User: The target is a response regulator from Xanthomonadales, possibly just one domain of it: MGRCTVVVAEDHPAVAAQLRELLAHEFEVAAVVGDGQALVEAVQRLSPQVAVTDISMPGTDGIDATRLLLKTNPRTRVILLTVHHDLNLVRQGLLAGCSGYVLKSSAGEELLMAIDTALQGGTFLSAELAPPDVLDELMRRWVRKSECPVTGVGI

The starting minibinder is: MAAYRPAPYYVLNPRNPRAERLLERAYRRFRRAGPREKRRILRRFRRRARRRGFPYRNAYNILYRLA

Co-folded model of the target and the binder:
Amino acid sequence: MGRCTVVVAEDHPAVAAQLRELLAHEFEVAAVVGDGQALVEAVQRLSPQVAVTDISMPGTDGIDATRLLLKTNPRTRVILLTVHHDLNLVRQGLLAGCSGYVLKSSAGEELLMAIDTALQGGTFLSAELAPPDVLDELMRRWVRKSECPVTGVGI
Amino acid sequence: MAAYRPAPYYVLNPRNPRAERLLERAYRRFRRAGPREKRRILRRFRRRARRRGFPYRNAYNILYRLA
């Protein structure tokens, strides 16, 4: 029985090596790539269950790569890594369809939990990225927009 | 103890619409409820989260954080 497969996108080789080492105990790291275009191509080729990507990469960034790869591979769960508290980037990542948004400084503690959350169909956000007032605002905006009668009932 | 390390589940996950409808209904009720009803809602979702996991765990975590 195969383990969950993960593709990692990170342009700093030392960080990529640290992420691979962290993930290898629980997951199969099927590829490590250095930019967003390579990430999209690797996801198309490998159909991984999870993609872990830095936001800041040359060329196609991690948020744009998320939009692109989810069009062809909608089952892949995307975890975005960031170095900063930037609520506009968090909103953009969530709207692009990511299933997790993790501070790089917290990846050693949070990344495995974020992947597990995403595989169960949830979305992981660190508390520092979504304090209660921000969470309430995001919920209010989503509820207003979800007045559409169409239900995606997979019954 | 990392049991409550926040994993706030978020409504902008379009790939699980059943879980998102559950969360939407729970949020609407919770936001307008008084303190006693909020506690009742939280207890109900906590029980369901223990028994069924996702999506009830997702809703419980979000509502608990908003309380």

Where do they meet?

Advisor: The binder's first and third helices lie against a helical stretch of the target bearing L135, D136, M139, W142 and V143. Its first strand and the following loop run near target residues G121 to L125. All structures and binding outcomes here are computer predictions, not measurements.

User: What happens with R28K and L66Y in the binder?

Advisor: The pair is predicted to destabilize the complex greatly. In the first helix, R28 forms a salt bridge with target E147 and touches V143; in the third, L66 rests on target L135 and D136. Lysine keeps the charge with less reach and tyrosine adds bulk, but no reliable pose emerges to separate their effects.

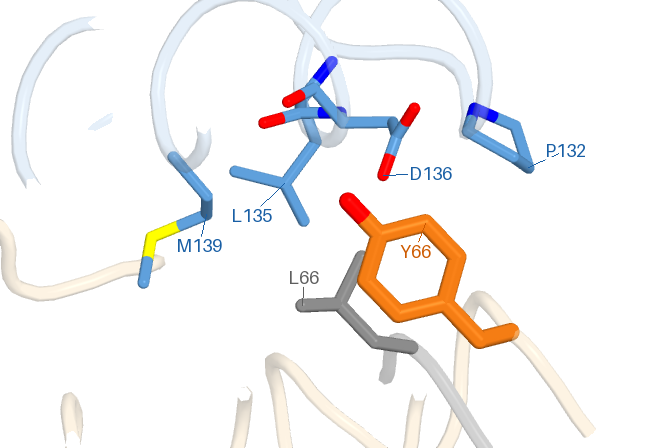
L66Y near target P132, L135, D136 and M139, with the old side chain gray, the new one orange and target residues blue. In every panel, a dashed line is a polar contact in that particular model; only those that persist from model to model count as bonds in the text.

User: What about P14I, A19L and E24A on the starting design?

Advisor: Predicted binding is stronger, and this becomes the working design. Loop position 14 and first-helix position 19 make no lasting target contact here, before or after. A24 keeps the contact with target W142, giving up V143 and a hydrogen bond to S146, but also removes a negative charge near E147. That relief may help, though no replacement is tested alone. The pose shifts too, bringing binder L12 onto target L138.

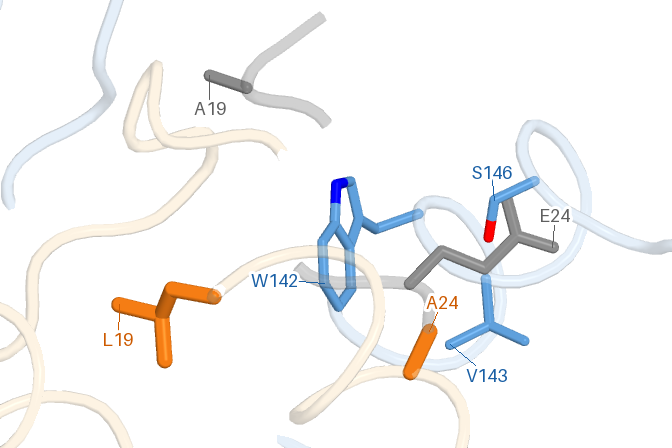
E24A and A19L with target W142, V143 and S146.

User: And Y9W, in the strand?

Advisor: It is expected to hurt badly. Tryptophan lies against target M113 and F124 just as tyrosine does, but binder R65 loses its hydrogen bond to the backbone of target A130. The larger ring may subtly displace the binder.

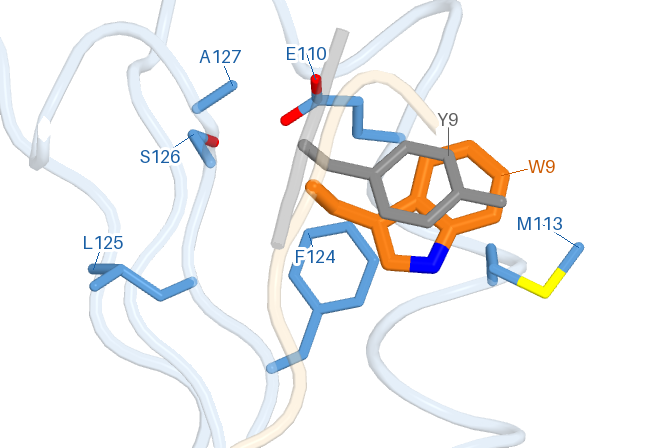
Y9W beside target M113 and F124.

User: How do N13H, R15Y and R28V fare?

Advisor: Predicted binding is far weaker, with no dependable pose. In the loop, N13 grazes target G121 to T123 and W142, while R15 hydrogen-bonds to the backbone of Q120. R28 touches target V143. Rings may fit the loop poorly, and valine is short and disfavors helices, but the blame cannot be assigned.

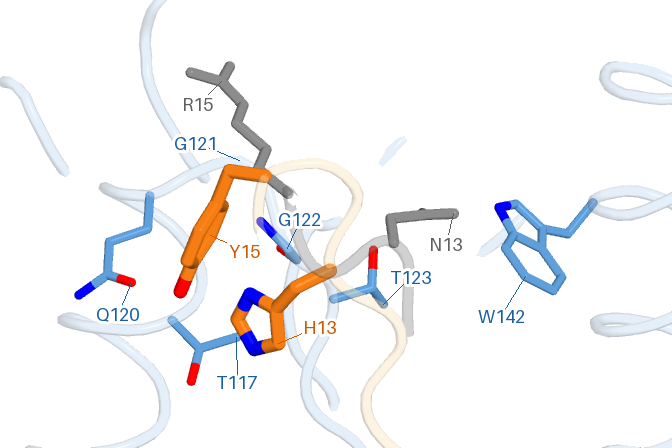
N13H and R15Y, overlaid on the earlier pose, near target Q120, G121 and W142.

User: Suppose the step is A7F, A24W and L66K.

Advisor: Together they are predicted to destabilize the complex severely, leaving its arrangement uncertain. Loop residue A7 brushes target A127, A24 meets W142, and L66 covers P132, L135 and D136. Either new ring could crowd its site, or lysine's charge could suit that partly nonpolar patch poorly.

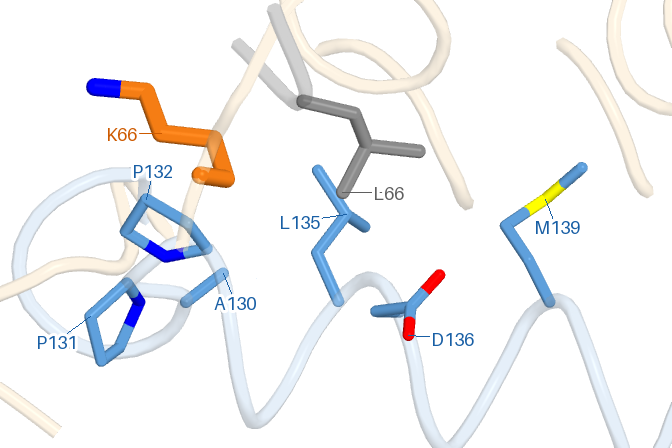
L66K, overlaid on the earlier pose, near target P132, L135 and D136.

User: What does I62L do?

Advisor: It is expected to hurt a great deal. I62, in the third helix, nestles against target L135 and M139, whereas the leucine variant has no trustworthy placement. The two residues match in size and are both nonpolar, so branching probably matters here.

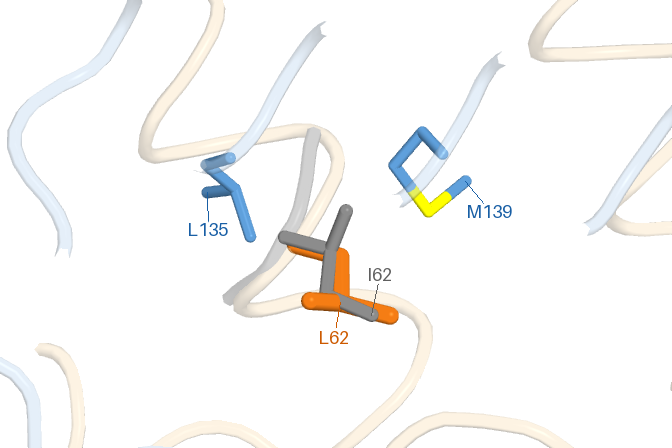
I62L against target L135 and M139.

User: And Y9F?

Advisor: Predicted binding is weaker, though less so than with tryptophan. The ring still meets target M113 and F124, but binder R65 again loses its bond to target A130, and binder Y27 packs less against D136. Tyrosine's size and hydroxyl both seem to matter, although the contacts reveal no partner for that hydroxyl.

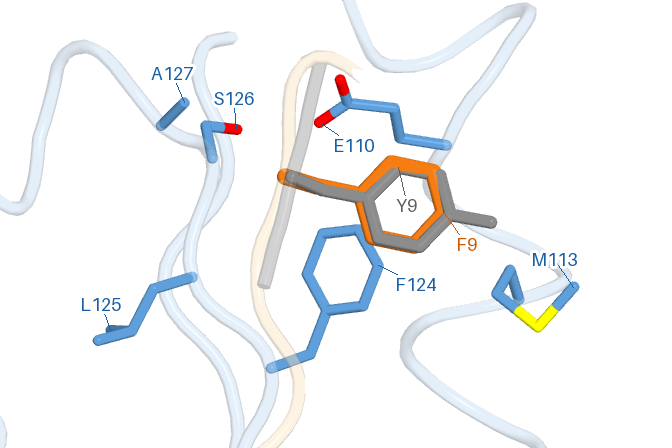
Y9F beside target M113 and F124.

User: What comes of L12Y?

Advisor: It is predicted to destabilize the complex sharply, and no convincing pose remains. L12 pairs its strand backbone with target T123 and sets its side chain on L138. A long, rigid ring may not fit that space.

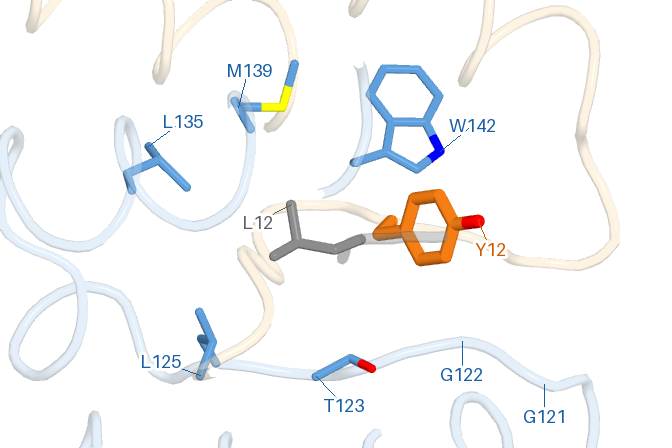
L12Y, overlaid on the earlier pose, near target T123, M139 and W142.

User: How about V11L with R28Y?

Advisor: Predicted binding is much weaker, and the binder cannot be placed reliably. Strand residue V11 touches target T117, and R28 touches V143. Leucine favors strands less than valine, and tyrosine removes a positive charge near target E147; either could contribute.

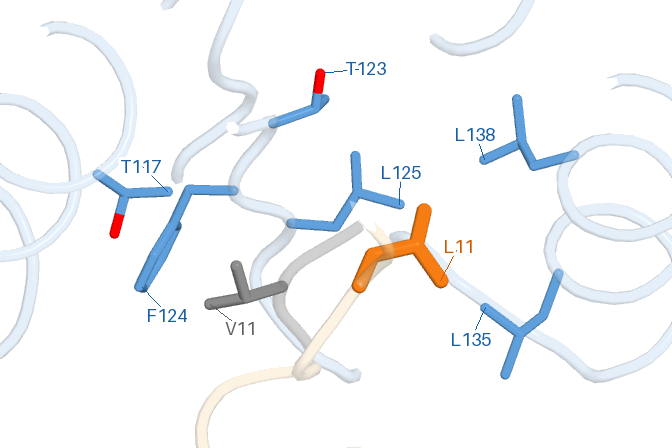
V11L, overlaid on the earlier pose, near target T117 and F124.

User: And L12A, R28Y and L66V together?

Advisor: They are expected to hurt heavily, again without a clear pose. Shortening L12 and L66 could leave gaps over target L138 and L135, respectively. R28Y is also present, so no single cause stands out.

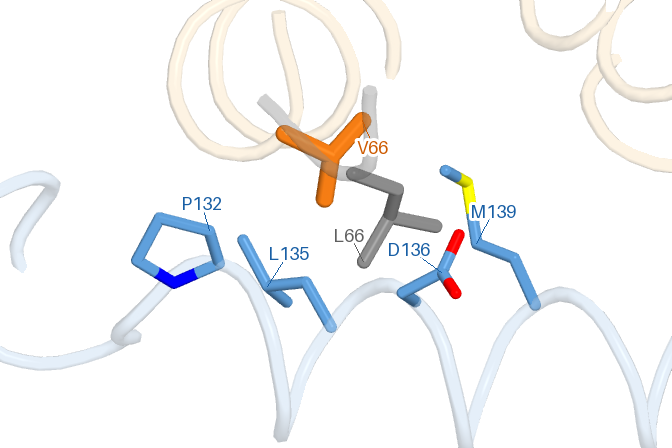
L66V near target P132, L135 and D136.

User: What about F54L, in a binder loop?

Advisor: It is predicted to stabilize the complex and joins the working design. Neither side chain holds a steady target contact in this background, so the effect is probably indirect. Binder L12 gains target M139 and W142, and binder N13 hydrogen-bonds to Q120. These gains apparently outweigh lost packing on target T117, D136 and V143.

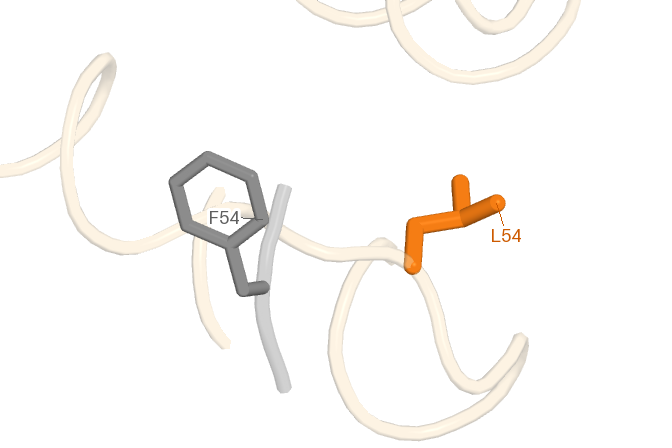
F54L, with the old binder overlaid on the new pose and no target residue close enough to draw.

User: What follows from R57E and L66M?

Advisor: Predicted binding is stronger, so both are carried forward. Position 57, in the third helix, reverses charge without steadily touching the target. Flexible, nonpolar M66 keeps target L135 and D136 but lets go of P132. These contacts do not explain the gain or show which replacement supplies it.

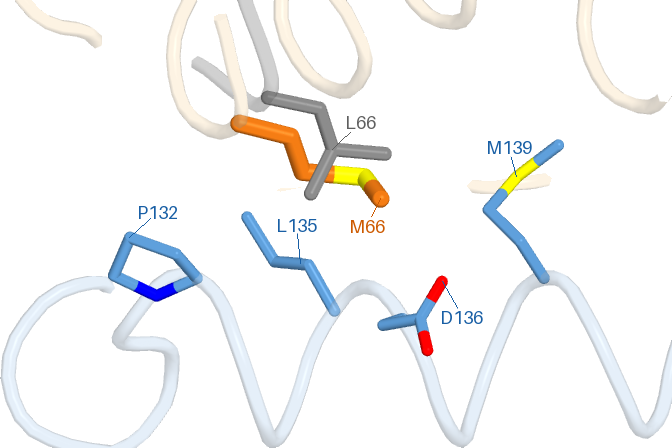
L66M near target P132, L135 and D136.

User: And Y10F?

Advisor: Predicted binding is essentially unchanged, and the working design keeps Y10. Both residues pair their strand backbone with target L125 and lie against A127, A130 and L135, so the hydroxyl looks dispensable. Binder E20 loses contact with target S146 at no evident cost.

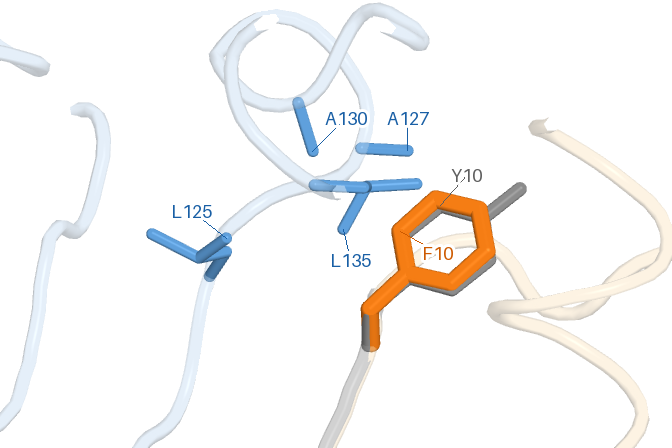
Y10F among target L125, A127, A130 and L135.

User: How does A7K with L12M turn out?

Advisor: The pair is expected to hurt considerably. K7 skims target A127 as alanine does, and M12 retains the backbone bond to T123 and the packing on L138, M139 and W142. The contacts leave this loss unexplained.

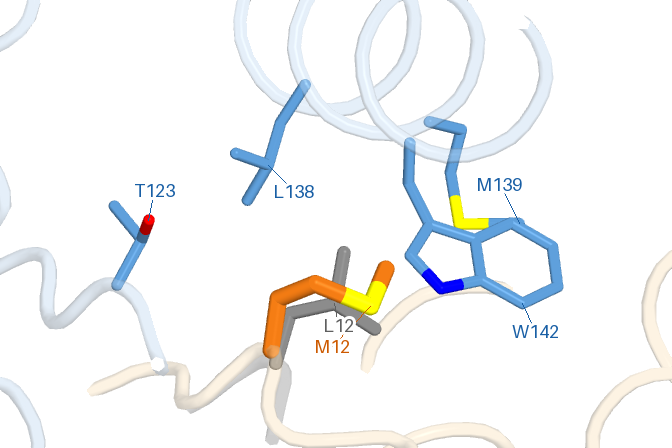
L12M with target T123, L138, M139 and W142.

User: What about Y10V and I14Y?

Advisor: Predicted binding is far weaker. V10 keeps its backbone pairing but no longer reaches target A127. I14 by now rests on target W142, and tyrosine there adds G121 and G122. Meanwhile, binder I62 and R65 slip off target L135 and P132. Losing the ring at position 10 may loosen this patch, though Y14 could also be responsible.

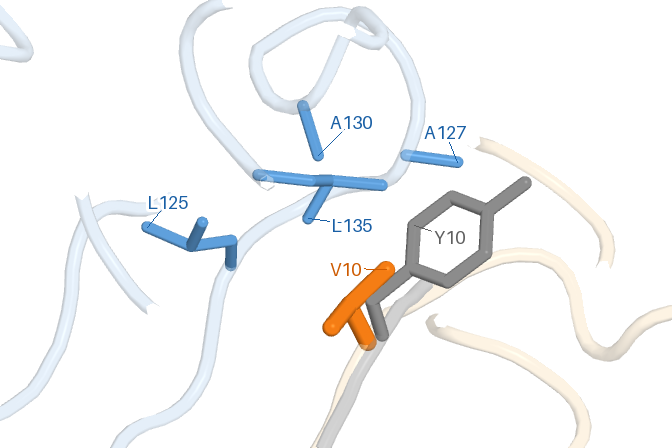
Y10V among target L125, A127, A130 and L135.

User: And A7P?

Advisor: It is predicted to stabilize the complex and enters the working design. Proline, like alanine, only grazes target A127. With no new contact, one possible explanation is that it stiffens the loop leading into the strand.

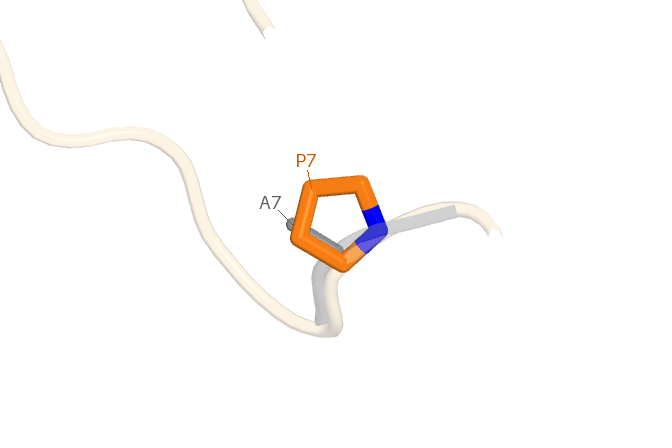
A7P, with no target residue close enough to draw.

User: What does M66G do?

Advisor: It is expected to hurt greatly, and the pose becomes uncertain. Glycine removes the side chain covering target L135 and D136, and may also fray the end of the third helix.

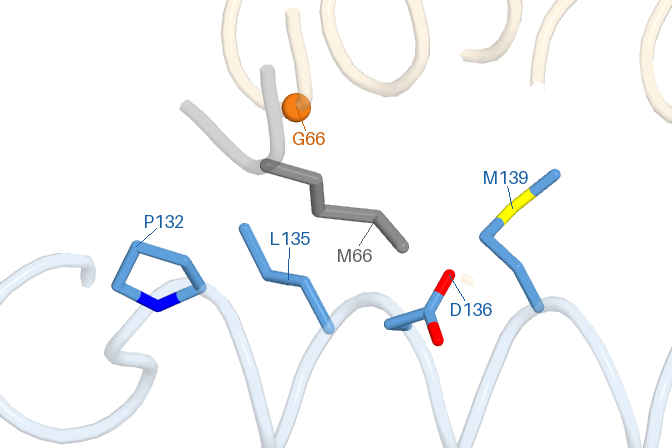
M66G near target P132, L135 and D136.

User: Which design comes out best, and what does this target want?

Advisor: The best carries A7P, P14I, A19L, E24A, F54L, R57E and L66M, and its predicted binding is far stronger than the start's.

Its sequence is: MAAYRPPPYYVLNIRNPRLERLLARAYRRFRRAGPREKRRILRRFRRRARRRGLPYENAYNILYRMA

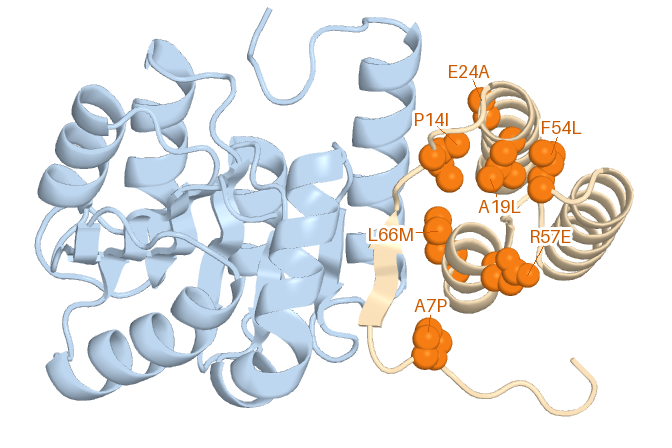
The whole final complex, with the target pale blue, the binder pale orange and changed side chains as orange spheres.

The predictions favor a binder strand whose backbone pairs with target T123 and L125. Along it, they prefer tyrosine at 9 against target M113 and F124, tyrosine or phenylalanine at 10, and leucine at 12 against L138, M139 and W142, with proline at 7 leading in.

From the helices, they favor nonpolar cover for target L135 and M139: isoleucine at 62, and methionine or leucine at 66. Binder L23 and A24 meet target W142. Around this core, binder N13 and R15 hydrogen-bond to target Q120, Y27 to D136, and R28 pairs with E147, though none of these polar contacts is tested alone.

The clearest things to avoid are tryptophan or phenylalanine at 9, tyrosine at 12, leucine at 62 and glycine at 66. A negative charge near target E147 may also be unfavorable.